Researcher: A tryptophan on a helix marks this site on the target, a NADAR family protein from Alteromonas. The binder is a nanobody, numbered sequentially rather than by an antibody scheme.

Target: MGEGIEEIRFYRANEKPYGAFSNLSRWPVIFEGIEYPTAEHAYQAGKARKPAVRDWILSAPSPSLVAMAAHGLYYWDIVPGWSKNKFTRMKHILIAKYTQHPELRALLDSTGDARLVESATVDNEVNRTWGEVNGKGKNMLGVLLMEVREELRQDAQSEKKRA

Starting binder: QVQLVESGGGLVQAGGSLRLSCAASGRTSSIFTVGWFRQAPGKERDIVAAIWISNGVPYYADSVKGRFTISRDNAKNTVYLQMNSLKPEDTAVYYCNAKLRGYGTYDGADSWGQGTQVTVSS

Computed backbone of the complex, before any changes:
């Protein structure tokens, strides 16, 4: 029973093959009727209270700068309830990402039952929430990826039964 | 380690113009955004405008859109705020803000200038 249990750590979008699990990886996502260049763009599009602030953040030159600017938003620029609702939003975006890209769906499935970990380098509250820094953090991106992995497996079983 | 120095504030009549400057020194290559904020007496500090240093795309608060223009001169490490059609409600201390990247990410290390007073008389 112990064989096949492993941990997969990822962080930078350009790492192979698991860099694709980064929200900064350039896999376009259609979400709520809008095509975003990355999951990070789709995620951060929900954070700013004012449309003009949202549009400006999304105009950043790179996905990493989108994330950086969004992390620097002051509380009056953030939609009410974001601290709770962000996890549900992220999960829905990840379902879209892995449904819309068959090669990513296959990559996610290929991880078996391995624990997936976003292994961040800078120790701050955001990185401890979404990943781990020096082995510590909630690893919510990894948690949500593993939930999506299981849900897509169940969907595949349901699709076979209807075929 | 970035220092910001604002200049260009002063007293102006309603309908007039001022141009604020924010000169950056130190490790200026770490700056990825510059913003102008303002704080009127008894009020919280509000964002006025911001700009991406690398591509120059600006943001404006609704209250100043069409009247204020933010611009950059990367060779001089300076960001400007051109304020036209000034109103008494634009009276405030204006602050320059720079967001800095460290270790390839934003780590909460903002730099702020000392502020420059803008007073618009009716």
């Amino acid at each position: 029973m112990g064989e096949g249990i492993e941990e997969i750590r990822f962080y930078r979008a350009n790492e192979k093959p698991y860099g694709a699990f980064s929200n900064l990886s350039r896999w376009p996502v259609i979400f709520e009727g809008i095509e975003y260049p990355t999951a990070e763009h789709a995620y951060q599009a929900g954070k700013a209270r004012k449309p003009a602030v949202r549009d400006w953040i999304l105009s950043a030159p790179s996905p990493s700068l989108v994330a950086m600017a969004a992390h620097g938003l002051y509380y009056w620029d953030i939609v009410p309830g974001w601290s709770k609702n962000k996890f549900t939003r992220m999960k829905h975006i990840l379902i879209a990402k892995y449904t819309q890209h068959p090669e990513l769906r296959a990559l996610l499935d290929s991880t078996g039952d391995a624990r997936l970990v976003e292994s961040a380098t800078v120790d701050n509250e955001v990185n401890r929430t979404w990943g781990e820094v020096n082995g510590k953090g909630k690893n919510m991106l990894g948690v949500l990826l593993m939930e999506v992995r299981e849900e897509l497996r169940q969907d595949a079983q349901s699709e076979k039964k209807r075929a | 380690q970035v220092q910001l120095v604002e200049s260009g504030g002063g007293l102006v009549q309603a309908g007039g113009s001022l141009r604020l400057s924010c000169a950056a020194s130190g490790r200026t290559s770490s700056i990825f955004t510059v913003g102008w904020f303002r704080q009127a007496p008894g009020k919280e500090r509000d964002i006025v405008a911001a700009i991406w240093i690398s591509n120059g795309v600006p943001y404006y608060a609704d209250s100043v859109k069409g009247r204020f223009t933010i611009s950059r001169d990367n060779a001089k490490n300076t960001v400007y705020l051109q304020m036209n059609s000034l109103k008494p409600e634009d009276t405030a201390v204006y602050y320059c803000n720079a967001k800095l990247r460290g270790y390839g990410t934003y780590d909460g290390a903002d730099s702020w200038g000392q502020g420059t007073q803008v007073t618009v008389s009716s």

Modeller: Everything said here about structures and binding comes from computed predictions, not measurements.

Researcher: In the binder's CDR3 loop, T105 rests against target V122. How would T105E fare against the start?

Modeller: Likely on par. The glutamate keeps that contact and adds hydrogen bonds to target Y11 and N127, which may only repay the cost of taking a charge out of water. The start stays.

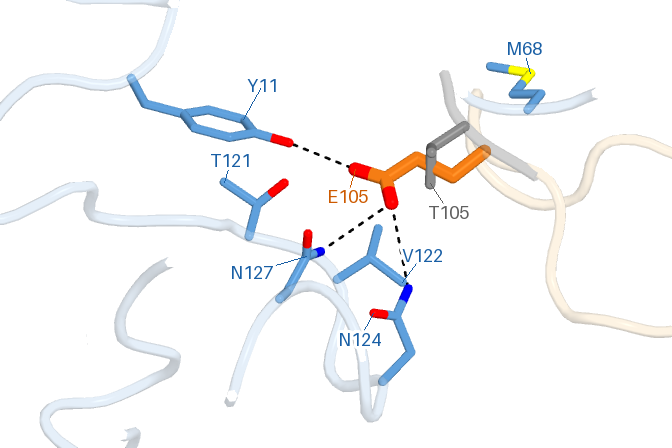
T105E near target Y11, V122 and N127, with the old side chain gray, the new one orange and target residues blue. Here and below, any dashes link polar atoms that lie close in one sampled model; only those that persist from model to model count as bonds in the text.

Researcher: F32 in CDR1 lies against target L65 and M68. Is binding with F32L tighter, looser or the same?

Modeller: Looser, by prediction. Leucine reaches both partners, but CDR3 contacts rearrange, and binder Y106 trades target M68 and G72 for A67 and V126. The phenyl ring may help organize the neighboring loop.

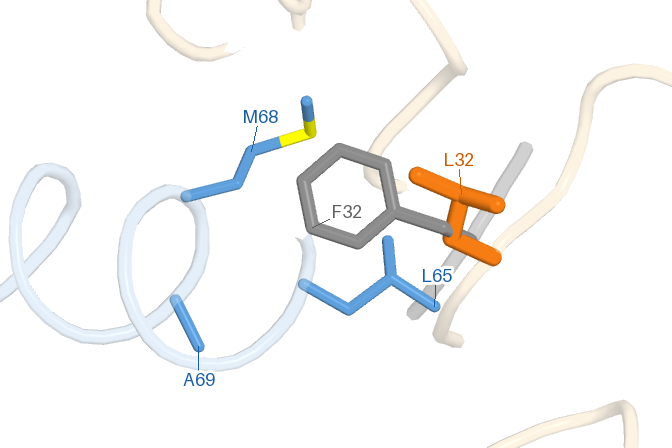
F32L beside target L65, M68 and A69.

Researcher: Does F32M, at that same hydrophobic patch, lose affinity?

Modeller: Yes, a loss is predicted. Methionine also reaches target L65 and M68, but binder Y106 again leaves its partners, and binder K99 loses its hydrogen bond to the target G72 backbone. Hydrophobicity alone seems a poor substitute for the ring.

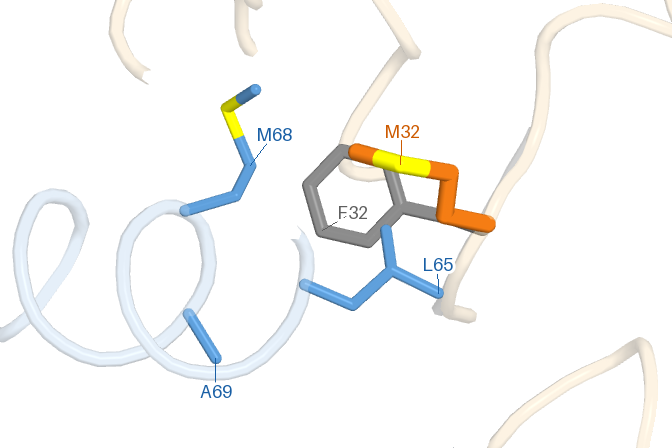
F32M beside target L65, M68 and A69.

Researcher: W52 in CDR2 sits among target W56, I57, A60, P61, L65 and A69, hydrogen bonding to S59 and the W56 backbone. Is W52V worth it?

Modeller: Probably not; binding is predicted to fall sharply. No reliable bound arrangement emerges. A short, branched valine presumably leaves much of this hydrophobic pocket empty.

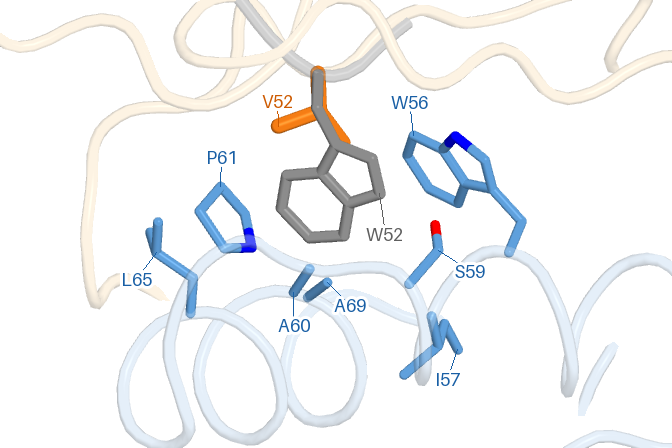
W52V laid onto the earlier design's pose, among target W56, A60, P61 and A69.

Researcher: T33 in CDR1 touches target W56. Which way does T33S shift affinity?

Modeller: Neither way; predicted affinity is about unchanged. Serine still meets target W56, so threonine's methyl group looks dispensable, although some contacts elsewhere change. The start remains the best design so far.

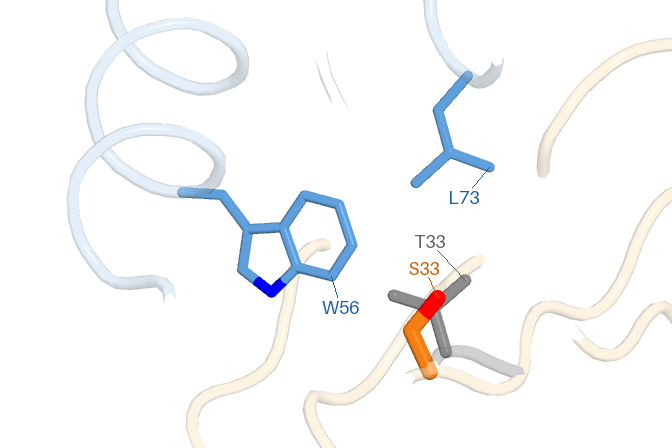
T33S with target W56 and L73.

Researcher: Binder W52 fills its pocket, while K99 in CDR3 hydrogen bonds to the backbone of target G72. How would W52R+K99E fare?

Modeller: Far worse in the prediction, with no dependable complex. Burying arginine in a hydrophobic pocket could be costly, and glutamate cannot donate lysine's hydrogen bond, but their effects cannot be separated.

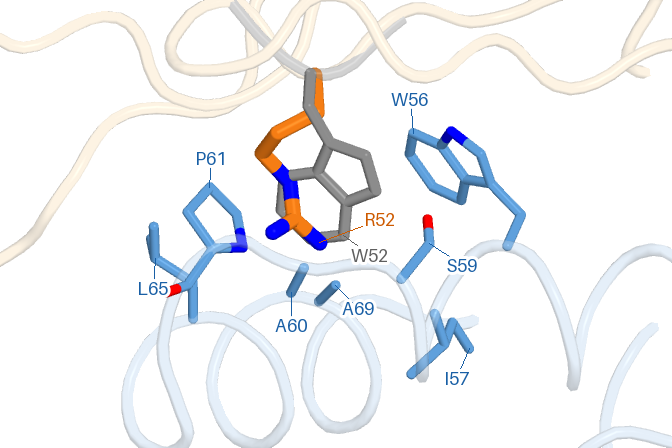
W52R laid onto the earlier design's pose, near target W56, S59 and L65.

Researcher: Binder T33 contacts target W56, which P58 in CDR2 only grazes. What is the verdict on T33I+P58E?

Modeller: Much looser, as modelled. Isoleucine touches target W56 and A69, while the glutamate stays peripheral. The binder shifts, its K99 losing target G72 and its Y106 losing target M68. Either replacement might drive that movement.

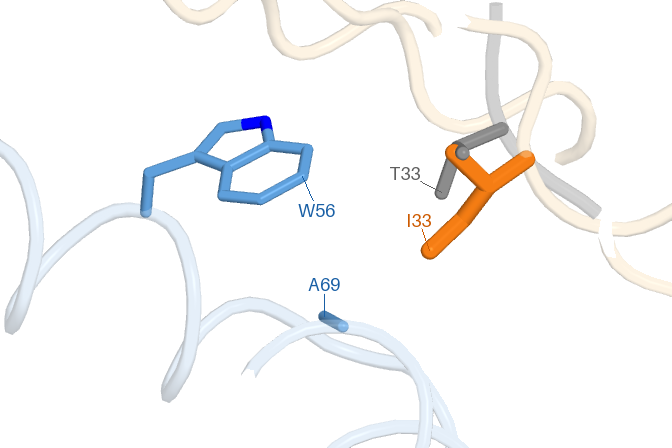
T33I with target W56 and A69.

Researcher: R101 in CDR3 just brushes target L65 and M68. Does the R101S variant lose affinity?

Modeller: No, predicted affinity is preserved. Serine has only a glancing contact with target M68, suggesting that arginine's length and charge contribute little here. Without a gain, the replacement is not kept.

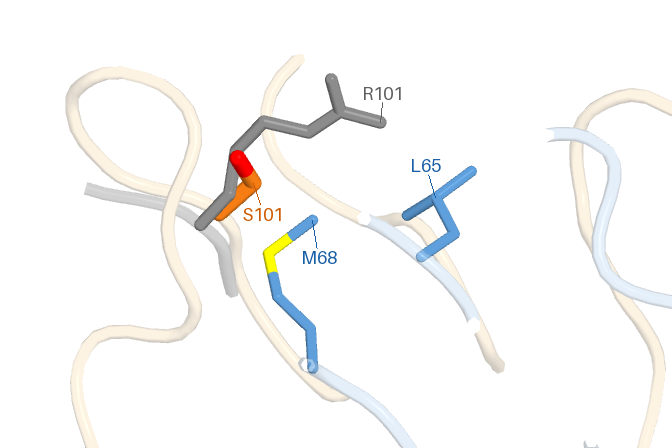
R101S near target L65 and M68.

Researcher: Binder F32 meets target L65 and M68, and binder Y106 covers target M68, H71 and G72. The binder's V57 backbone hydrogen bonds to target W56, with binder P58 at the edge. Is F32M+V57Y+P58L+Y106Q worthwhile?

Modeller: Probably not; a steep fall is predicted, and the binder finds no convincing placement. F32M is already unfavorable alone, and losing the ring at binder position 106 may compound that, but no single replacement can be blamed.

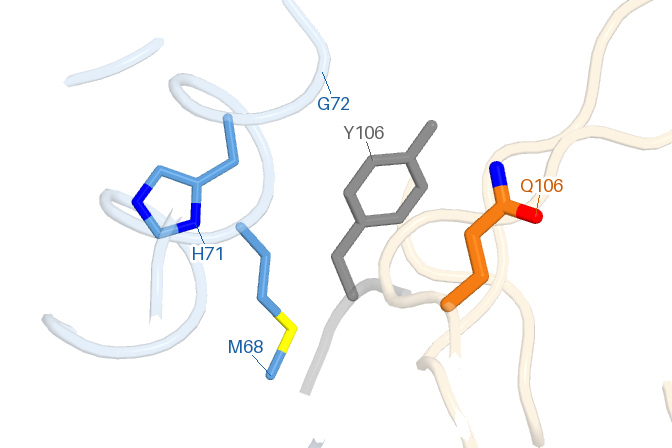
Y106Q laid onto the earlier design's pose, beside target M68, H71 and G72.

Researcher: Y59 in CDR2 lies across target A52, V53 and W56, and binder T33 also meets that tryptophan. Which way does T33L+Y59M move affinity?

Modeller: Neither way, by prediction. Both new side chains touch target W56, although methionine gives up A52 and V53. These positions seem to tolerate other nonpolar side chains. The start still stands.

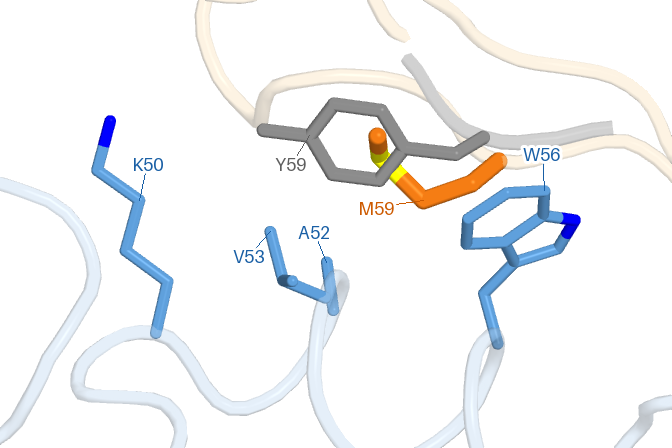
Y59M with target K50, A52, V53 and W56.

Researcher: Binder W52 and Y59 both lean on target W56. How would a binder carrying W52L+Y59L compare?

Modeller: It is expected to be far worse, with no trustworthy binding geometry. Leucine may lack the broad, flat surface suited to the pocket around binder position 52, though this pair does not isolate that effect.

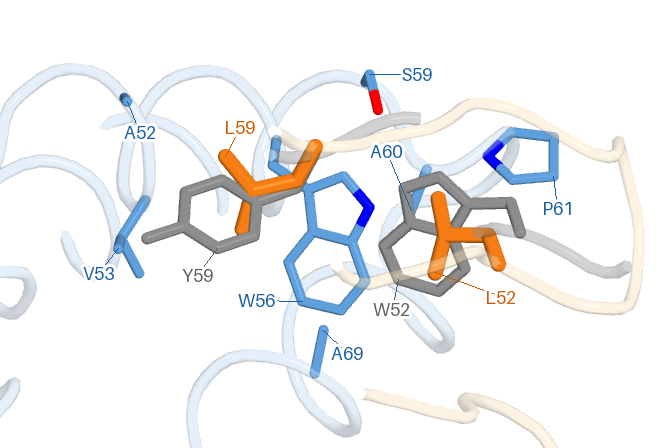
W52L+Y59L with target A52, V53, W56, A60 and A69.

Researcher: Binder N55, V57 and K99 hydrogen bond to target S59, W56 and G72 respectively, and N97 in CDR3 skims target Y74. Is N55R+V57Y+N97M+K99A tighter, looser or the same?

Modeller: Much looser, by prediction, and too uncertain in placement to read contacts. Alanine cannot make lysine's hydrogen bond, and bulkier CDR2 residues might crowd the target helix, but the cause is unresolved.

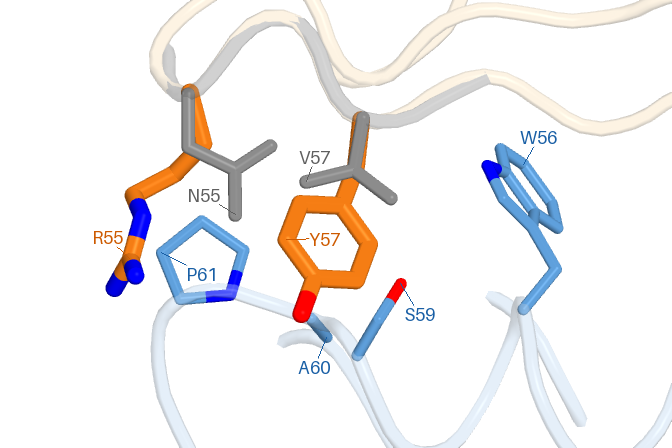
V57Y and N55R laid onto the earlier design's pose, near target W56, S59 and P61.

Researcher: Binder F32 rests on target L65 and M68, which binder R101 scarcely reaches. Does F32L+R101V lose affinity?

Modeller: Yes, a large loss is predicted, without a credible complex. The drop exceeds that of F32L alone. Since serine is tolerated at binder position 101, valine's branching may disturb a loop already unsettled by losing the phenyl ring nearby.

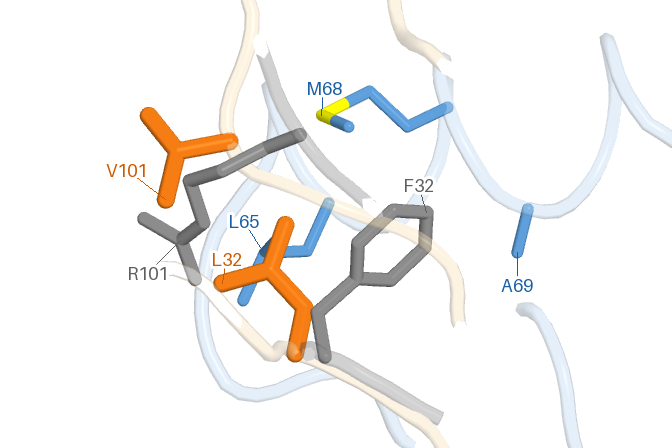
F32L+R101V beside target L65, M68 and A69.

Researcher: Back to binder W52, with its pocket contacts and hydrogen bonds to target W56 and S59. Is W52F worth making?

Modeller: Probably, yes. A gain is predicted, making this the best design so far. Phenylalanine touches target W56, A60 and A69 without those hydrogen bonds. An aromatic ring appears sufficient here, though the contacts do not explain the improvement.

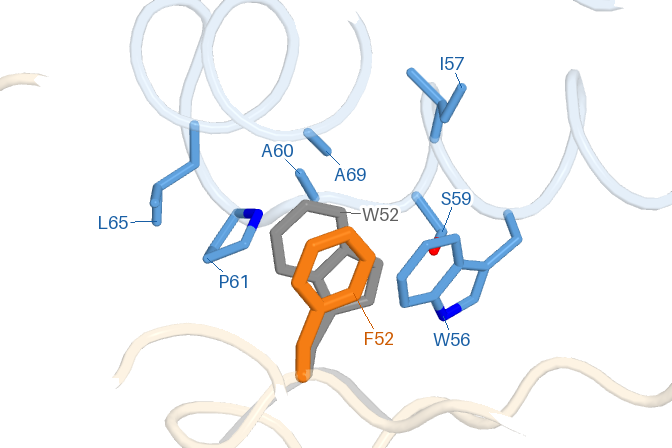
W52F among target W56, S59, A60 and A69.

Researcher: With W52F carried forward, binder T105 still touches target V122. Which way does T105E shift affinity now?

Modeller: Downward, in the prediction. Glutamate forms a salt bridge with target R12, touches L24 and makes a backbone hydrogen bond to Y11. However, binder Y106 leaves target M68 and G72, and uncovering that surface may outweigh the gains.

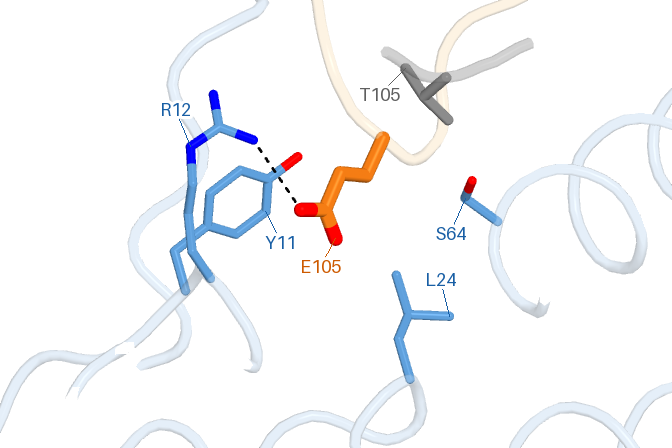
T105E near target Y11, R12, L24 and S64, with the old binder laid onto the new pose.

Researcher: Binder F52 touches target W56, A60 and A69. In CDR3, Y103 grazes target V122, T105 rests on it, and G108 has no steady partner. How would F52W+Y103S+T105E+G108Y fare?

Modeller: Better, by prediction, so this becomes the best design so far. The binder shifts, and its W52 regains the hydrogen bonds. Binder S103 makes a backbone hydrogen bond to target R12, while E105 forms a salt bridge with that arginine. Binder Y106 moves to target Y11 and L24, and the new Y108 takes over target M68, H71 and G72. Covering that vacated surface may be what makes the glutamate affordable, although no replacement earns the credit alone.

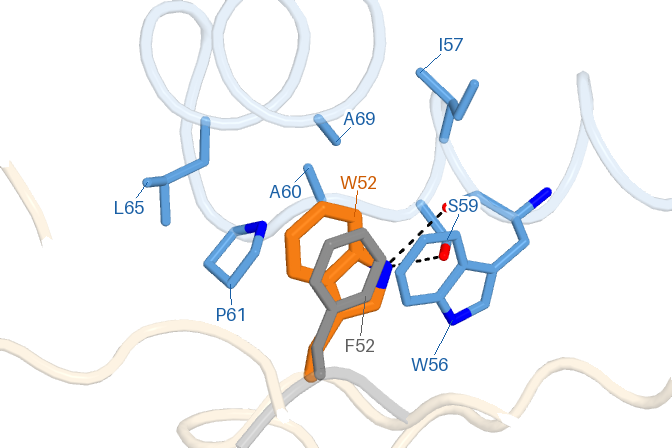
F52W among target W56, I57, S59, P61 and L65.

Researcher: In that design, binder Y59 spans target A52, V53 and W56, while D110 in CDR3 has no stable contact. What is the verdict on Y59L+D110E?

Modeller: Tighter, as modelled, and both are carried forward. Leucine keeps tyrosine's partners, while glutamate only skims target Y74. Binder T33 regains target W56, and binder E105 adds a backbone hydrogen bond to target S64. A compact nonpolar residue may seat well on this helix, though either replacement could be responsible. This also points toward W52L as the likelier problem in W52L+Y59L.

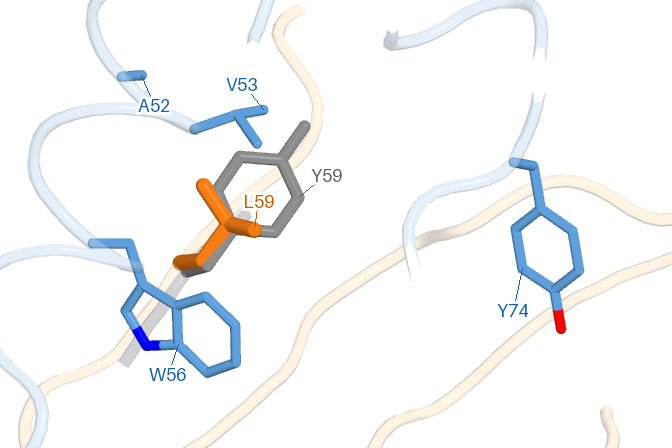
Y59L with target A52, V53, W56 and Y74.

Researcher: Binder T33 and W52 contact target W56, which I51 in CDR2 hardly reaches. Binder Y106 now touches target Y11, L24 and A67 and hydrogen bonds to E118. Does T33I+I51M+W52F+Y106G lose affinity?

Modeller: Yes, the predicted loss is large. Binder I33 and F52 still meet target W56, and M51 stays marginal. Glycine gives up tyrosine's contacts, and binder E105 loses its links to target R12 and S64. Removing the ring plausibly loosens CDR3, but T33I also appears in an earlier unfavorable variant and may share responsibility.

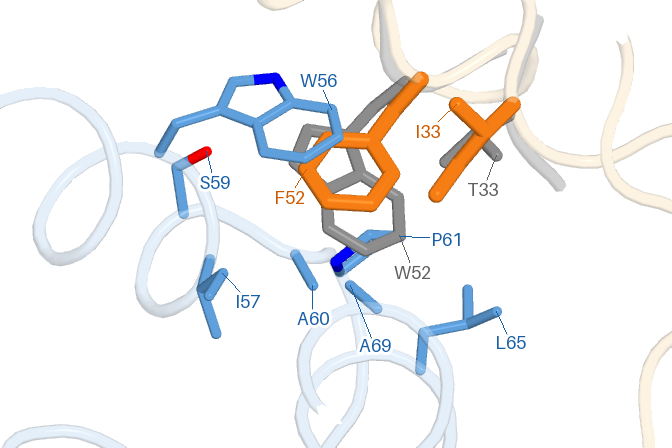
W52F and T33I near target W56, A60, L65 and A69.

Researcher: Which design is best overall?

Modeller: The one carrying Y59L+Y103S+T105E+G108Y+D110E, with tryptophan restored at binder position 52. It is predicted to bind far better than the start, and its interface is modelled with confidence.

Final binder: QVQLVESGGGLVQAGGSLRLSCAASGRTSSIFTVGWFRQAPGKERDIVAAIWISNGVPLYADSVKGRFTISRDNAKNTVYLQMNSLKPEDTAVYYCNAKLRGSGEYDYAESWGQGTQVTVSS

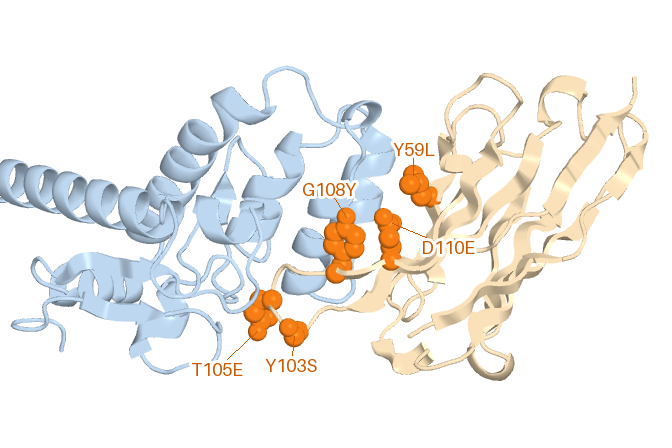
The final complex, with the target pale blue, the binder pale orange and side chains that differ from the start as orange spheres.

Researcher: What does this target want from a binder?

Modeller: The predictions favor an aromatic residue at binder position 52, beside target W56. Phenylalanine does better in the starting context, while tryptophan serves in the final design. They also favor binder F32 against target L65 and M68, and a nonpolar surface such as leucine at binder position 59. Binder N55 and the V57 backbone supply hydrogen bonds along the same target helix as that leucine touches.

In CDR3, they favor a combination: binder E105 paired with target R12, binder Y106 against target Y11 and L24 and bonded to E118, and binder Y108 covering target M68, H71 and G72. Binder D107 adds hydrogen bonds to target N124 and N127.

They argue against aliphatic residues at binder positions 32 and 52, and, with less certainty because other replacements accompany them, against a charge at 52, isoleucine at 33 or loss of the ring at 106. New polar contacts alone bring no predicted gain; the salt bridge accompanies improvement only when the surface around target M68 and G72 stays covered.